# Mutating a nanobody against a calmodulin-like protein

The target was a calmodulin-like protein from Enteropneusta.

Target sequence: MGCGGSSEPPDERISEQEIYEAFRAMDIDGSGTISAEELREVVKRLGEDLTEDDIQEMVELVDENGDGEIDYGEFVKIMRS

Starting nanobody, numbered sequentially along the chain: QVQLVESGGGPVEAGGSLRLSCAASGRTAGRYKLAWFRQAPGKEREFLSVLYLAGGSTSIADSVKGRFTMSRDPAKITVYLQMNGLKPEDTAVYYCAAANPWRILLGYDSEYFDDWGQGTQVTVSS

The two are predicted to dock like this:
């Protein structure tokens, strides 16, 4: 009676493994959260030309508790939205 | 959901210019990235440019850098694609698309964009 799998995949575009690996890559110092500073470094490494205002807006989009850090649950939520 | 309406396409002579518009509406339209893609007959959709609506940052594909410029109207959620020096190979259906900015960090594949307009045809004659 083992597998309680769903009859449909929850997201065809981004797998759960892909989301997890992205989070790990963005959590540069391994703190378990992504800070605005870490986001800025990721954006810089990708060669994106984002302003500090853009970065702050991205954090505010997902930071529901207002602590300035994005945890894995918040990250999964935005990647699935 | 973001709703997108493109306009401004049409016929144009080689060397000419056009400005495409994309009007965005919907609950989260002001917080999403808007992008331009194009699809020539028999080709895959090609990323052209993306603009963050909050801070106005842009990125543009190397294939059109120097000829195409993306901008916005801060009074409305409207973005533009200014196309100069048009060539027959620019003939395509041009699409506006929207995605949240976090997903775009994975790349600019069309599959990362959730909402799409119906497209506007640009035809460049020689």
């Amino acid at each position: 009676m083992g597998c309680g799998g769903s009859s449909e995949p929850p997201d065809e575009r981004i797998s759960e493994q892909e989301i997890y690996e992205a989070f790990r890559a963005m959590d540069i110092d391994g703190s378990g959260t992504i800070s605005a500073e870490e986001l800025r470094e990721v954006v810089k490494r990708l060669g994106e030309d984002l302003t500090e205002d853009d970065i702050q807006e991205m954090v505010e989009l997902v930071d529901e508790n207002g602590d300035g850090e994005i945890d894995y649950g918040e990250f999964v939520k935005i990647m699935r939205s | 959901q973001v709703q997108l309406v493109e306009s401004g396409g049409g016929p144009v002579e080689a060397g000419g210019s056009l400005r495409l518009s994309c009007a965005a509406s919907g609950r989260t339209a002001g917080r999403y990235k808007l992008a331009w893609f194009r699809q020539a007959p028999g080709k895959e959709r090609e990323f052209l440019s993306v603009l963050y609506l909050a801070g106005g940052s842009t990125s543009i594909a190397d294939s059109v850098k120097g000829r195409f410029t993306m901008s916005r109207d801060p009074a409305k959620i409207t973005v533009y694609l200014q196309m100069n020096g048009l060539k027959p190979e620019d003939t395509a259906v041009y699409y506006c698309a929207a995605a949240n900015p976090w997903r775009i960090l994975l790349g600019y594949d069309s599959e990362y964009f959730d909402d799409w307009g119906q497209g506007t045809q640009v035809t460049v004659s020689s």

All structures and effects on binding described here were computed, and none was tested experimentally.

## L105R

The binder's L105, in CDR3, packed against the target's helical residues M26 and L46. After L105R, the predicted interface was about as stable as before, and the starting design remained the parent. Arginine found no lasting partner, but the binder's I104 now packed on target L46, perhaps making up for the lost leucine.

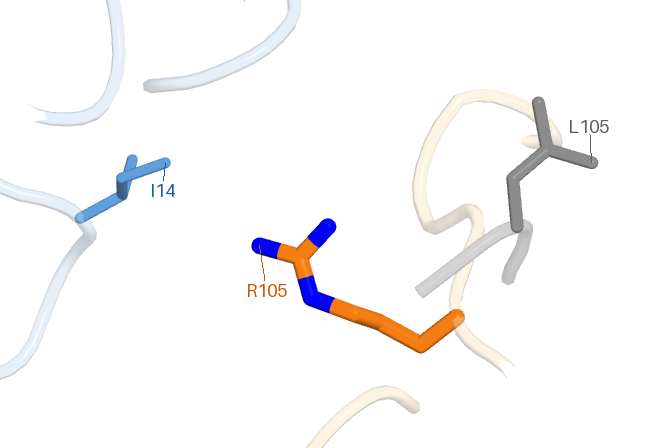
L105R near target I14, with the old binder overlaid on the new pose, the old side chain gray, the new one orange and target residues blue. These views use one predicted model apiece and draw its polar contacts as dashes; some don't hold up in repeat predictions, and the text doesn't count them.

## A54R/D114Y

In CDR2, A54 rested against target E57, while D114 in CDR3 formed a salt bridge with target R13. This variant's predicted interaction gained greatly in strength, and it became the parent.

R54 added a salt bridge to E57. Y114 packed against the target's R13, R80 and S81 and hydrogen-bonded to its I14 backbone. The binder's R103 also no longer sat close to the like charge of R13. Charge pairing and broader packing may both have helped, but their shares could not be separated.

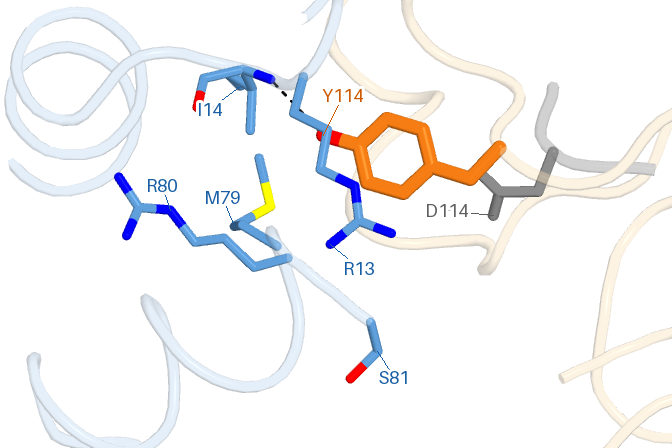
D114Y with target R13, I14, M79, R80 and S81.

## Y32R/W102R/L106G

Y32, in CDR1, only grazed target S81. In CDR3, L106 packed on target M79, and W102 filled a pocket lined by the target's M26, L39, M58, V62, I70, F75 and I78, hydrogen-bonding to the M58 backbone. The mutations made the binder far less sticky in the prediction, and it was not kept.

No reliable pose emerged. Burying a charge in a hydrophobic pocket is costly, which makes W102R a suspect, although it was not isolated.

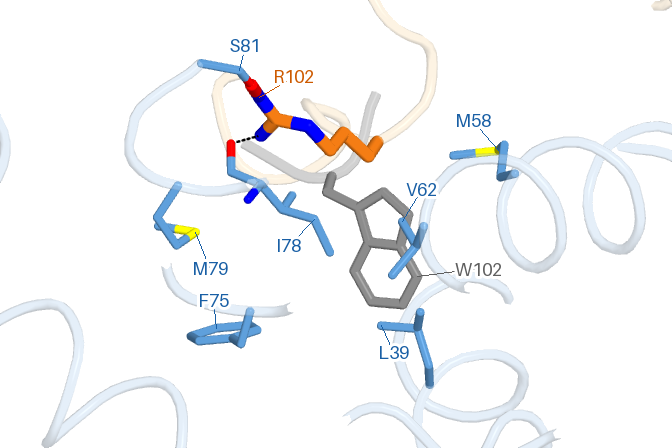
W102R with target L39, M58, V62, F75, I78 and M79.

## Y32R/P101S/Y114F

Besides Y32, this variant changed P101, which packed on the target's helical M58 and L61, and Y114, which lay against target R13, R80 and S81. The binder was predicted to grip more loosely than the parent, which was retained.

R32 still only grazed S81, S101 lost L61, and F114 lost both S81 and the hydrogen bond to the target's I14 backbone. Less hydrophobic packing and the missing hydroxyl were both plausible costs.

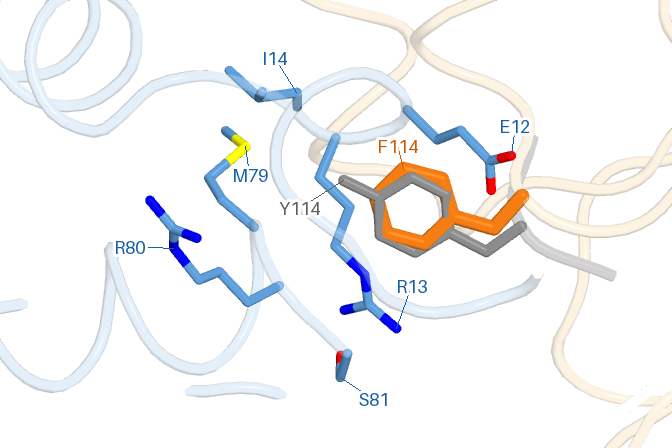
Y114F with target E12, R13, I14, M79, R80 and S81.

## K33I/W102M

K33, in CDR1, brushed the target's loop residues E48 and L50, while W102 occupied the pocket. The modeled interface after K33I/W102M was less stable, so the parent stayed.

I33 made no persistent contact. M102 kept much of the pocket packing but lost target M26, I70 and the backbone hydrogen bond. A flexible methionine probably replaced the broad indole ring imperfectly, though K33I may also have contributed.

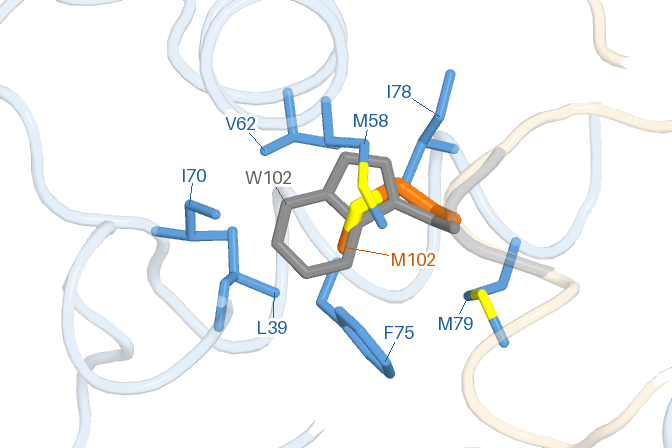
W102M with target L39, M58, V62, I70, F75, I78 and M79.

## Y52R/R54S/W102Y

In CDR2, Y52 packed on target D54 and R54 paired with target E57; W102 was again in its pocket. The predicted interaction kept roughly the parent's strength, and the variant was not adopted.

CDR2 found new partners on a target loop: R52 formed a salt bridge with E48, and the S54 backbone hydrogen-bonded to it. Y102 lost target M26 and F75 but preserved the hydrogen bond to the M58 backbone. Tyrosine may mimic tryptophan reasonably well, or the CDR2 changes may have masked a loss.

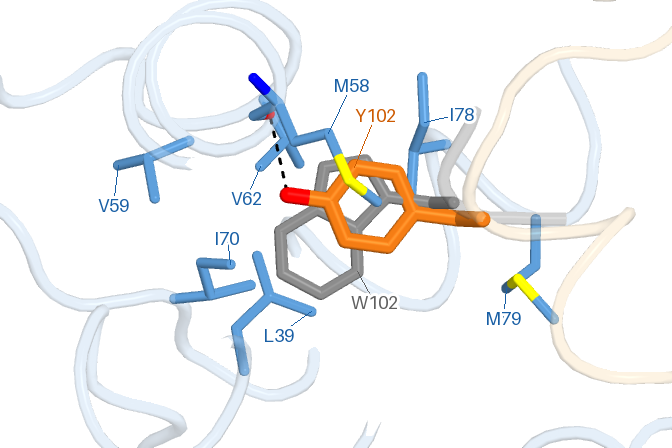
W102Y with target L39, M58, V59, V62, I70, I78 and M79.

## Y52S/N100R/Y108G

Y52 lay against target D54. In CDR3, N100 packed on target I78 and hydrogen-bonded to the backbones of I78 and S81, while Y108 hydrogen-bonded to target E48. Together the mutations left the binder much less sticky by prediction, and they were discarded.

The complex could not be modeled with confidence. Removing two aromatic rings while enlarging residue 100 may have disrupted several supports at once.

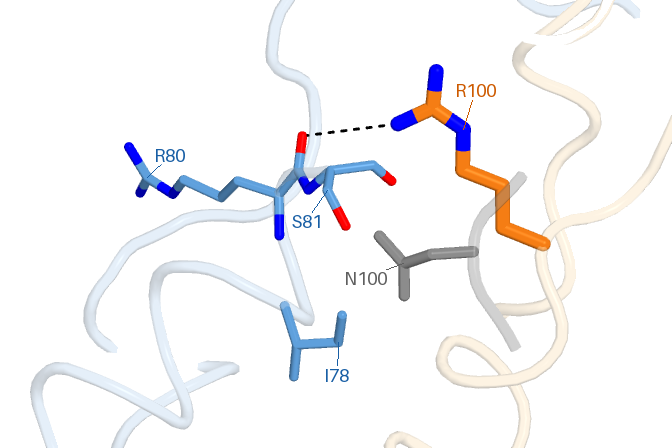
N100R with target I78, R80 and S81.

## N100Y

Here N100, with its hydrogen bonds to the target's C-terminal backbone, changed alone. The expected grip was far looser than the parent's, and the mutation was dropped.

Y100 packed on target L61, I78 and S81 but made neither hydrogen bond, and the binder's L105 lost target L46. This site seemed to need a compact polar group more than extra packing, which would also fit the result of the N100R-containing variant.

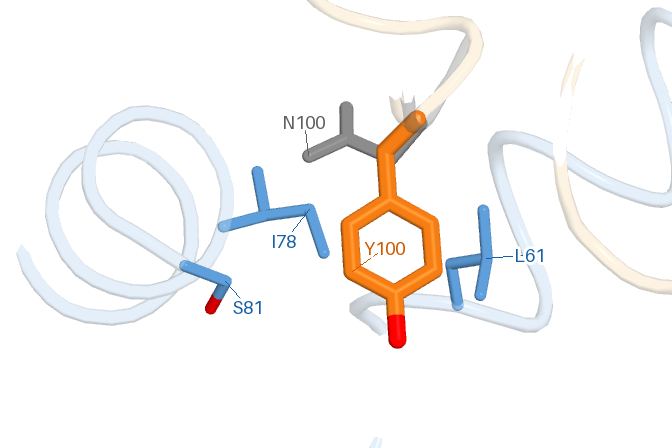
N100Y with target L61, I78 and S81.

## Y112R

Y112, in CDR3, packed against and hydrogen-bonded to the target's helical E18. With Y112R, the computed interface was about as stable as before, leaving the parent unchanged. R112 formed a salt bridge with E18, apparently an even trade for the tyrosine's contacts.

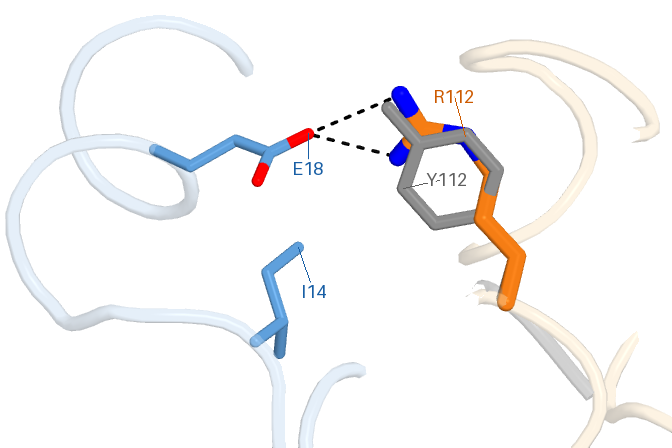
Y112R with target I14 and E18.

## R54Y/Y108S

R54 paired with target E57, and Y108 hydrogen-bonded to target E48. The variant's predicted interaction lost strength against the parent and was set aside.

Y54 still packed on E57 but could not form a salt bridge, and S108 had no regular partner. Losing polar contacts to these two glutamates was the likely cost, though neither mutation was tested alone.

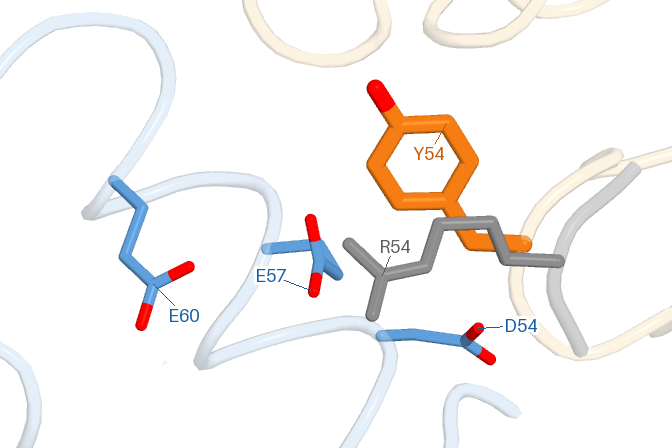
R54Y with target D54, E57 and E60.

## W102F/R103N

Next to the pocket-filling W102, R103 packed on target M79 and hydrogen-bonded to the backbones of M79 and S81. The pair of mutations rendered the modeled binder far less sticky, and the parent was kept.

F102 stayed in the pocket but, lacking a donor, lost the hydrogen bond to target M58. N103 hardly reached M79. Losing backbone hydrogen bonds from adjacent residues may have loosened the hold of CDR3.

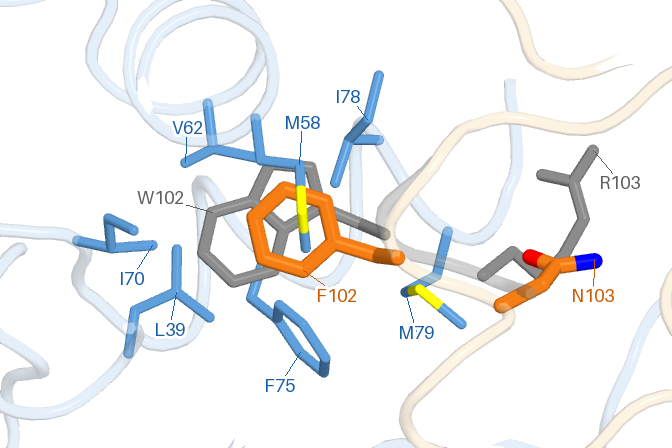
W102F/R103N with target L39, M58, V62, I70, F75, I78 and M79.

## W102V

This variant changed only W102, the pocket residue. It was predicted to hold the target more loosely than the parent and was not carried forward.

V102 reached just the target's M58, V62 and M79 and lost the backbone hydrogen bond. The binder's R54 also lost its salt bridge. Valine was probably too small for the pocket, so hydrophobicity alone appeared insufficient.

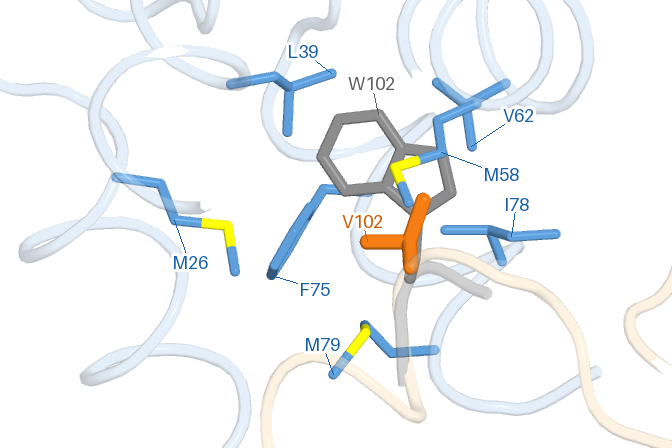
W102V with target M26, L39, M58, V62, F75, I78 and M79.

## R103N/L105Q/Y112F

R103 bonded to the target's C-terminal backbone, L105 packed on target M26, L46 and M58, and Y112 contacted target E18. The predicted interface became much less stable, so the parent stood.

No trustworthy pose was available to explain this. Both variants containing R103N fared very poorly, suggesting that arginine's reach mattered, but both carried other mutations. Since L105R had been tolerated earlier, polarity at 105 was not an obvious cause.

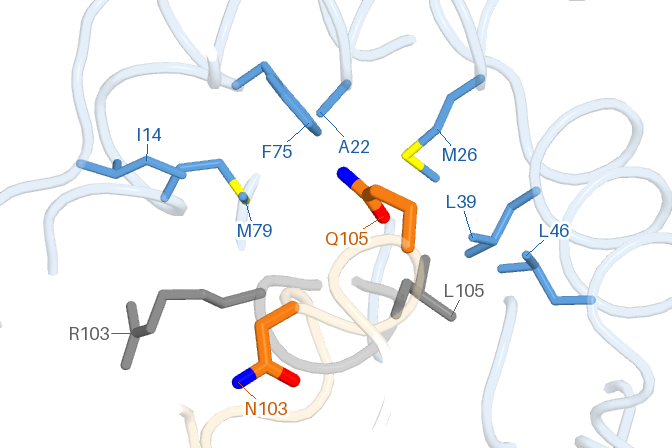
L105Q/R103N with target I14, A22, M26, L39, L46, F75 and M79.

## P101F/Y114W

P101 packed on target M58 and L61, while Y114 lay against R13, R80 and S81 and bonded to the target's I14 backbone. The computed interaction was weaker than the parent's, and the variant was dropped.

Both rings touched more of the target, F101 adding E57 and W114 adding D11, but the I14 hydrogen bond disappeared. As with P101S/Y114F, the cost may have come from losing that bond or proline's restraint on the loop.

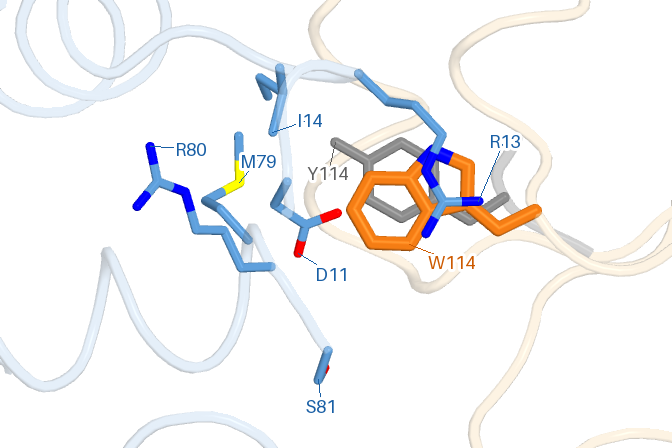
Y114W with target D11, R13, I14, R80 and S81.

## K33A

K33 made only glancing contact with target E48 and L50. K33A made the binder stickier in the prediction, and this variant became the parent.

A33 had no lasting target contact, but the binder's S57 gained packing on target L50 and hydrogen bonds to D54 and the T51 backbone. Trimming the lysine may have let CDR2 settle closer. Similar S57 contacts had appeared in poorer variants, including K33I/W102M, so they were an incomplete explanation.

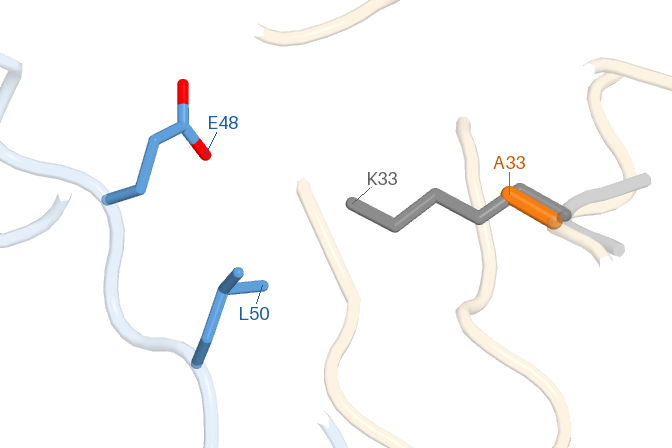
K33A with target E48 and L50.

## Y32K/I104L/Y112R

Y32 grazed target S81, I104 in CDR3 had no consistent partner, and Y112 hydrogen-bonded to target E18. The variant was expected to grip more tightly than its K33A parent, and it was kept.

R112 formed a salt bridge with E18, while K32 and L104 added no contacts. Elsewhere, the binder's G56 backbone bonded to target D54, and its E111 no longer lay near the like-charged E18. Better charge matching may have helped, but Y112R alone had been neutral in an earlier parent, so no single mutation could be credited.

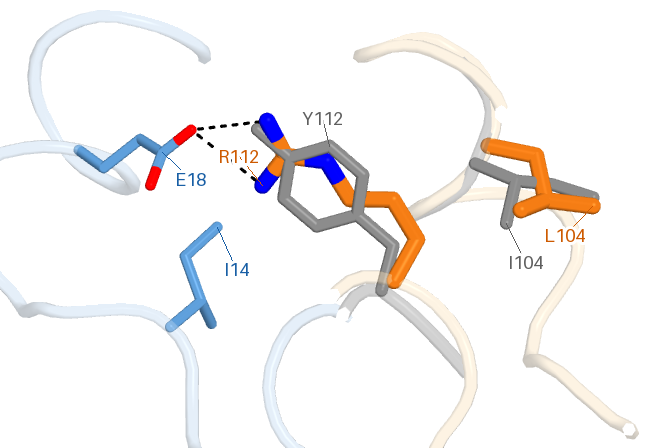
Y112R/I104L with target I14 and E18.

## The resulting design

The best design carried Y32K/K33A/A54R/I104L/Y112R/D114Y. It had a confidently modeled interface and was predicted to bind far better than the start.

Final sequence: QVQLVESGGGPVEAGGSLRLSCAASGRTAGRKALAWFRQAPGKEREFLSVLYLRGGSTSIADSVKGRFTMSRDPAKITVYLQMNGLKPEDTAVYYCAAANPWRLLLGYDSERFYDWGQGTQVTVSS

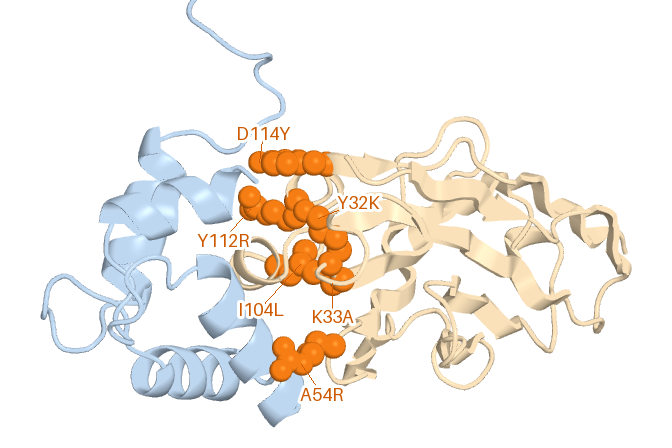
The final complex, with the target pale blue, the binder pale orange and side chains differing from the start as orange spheres.

## What the predictions favored

The predictions favored a large aromatic residue with a hydrogen-bond donor at binder position 102, filling the hydrophobic pocket around target M58. Tryptophan served in the best design, and tyrosine was tolerated in one combination. Around it, they favored compact, polar N100 and long R103 against the target's C-terminus, proline at 101, and tyrosine at 114 to combine packing with a bond to the target's I14 backbone.

At the acidic edges, the best design used binder R54 against target E57 and E60, Y108 against E48, R112 against E18, and binder residues 55 to 57 against D54. The predictions also preferred alanine to lysine at binder position 33, while 105 and 112 tolerated substitution. They argued against a small or charged residue at 102, bulk at 100, and larger rings that added packing at the expense of hydrogen bonds to the target's backbone.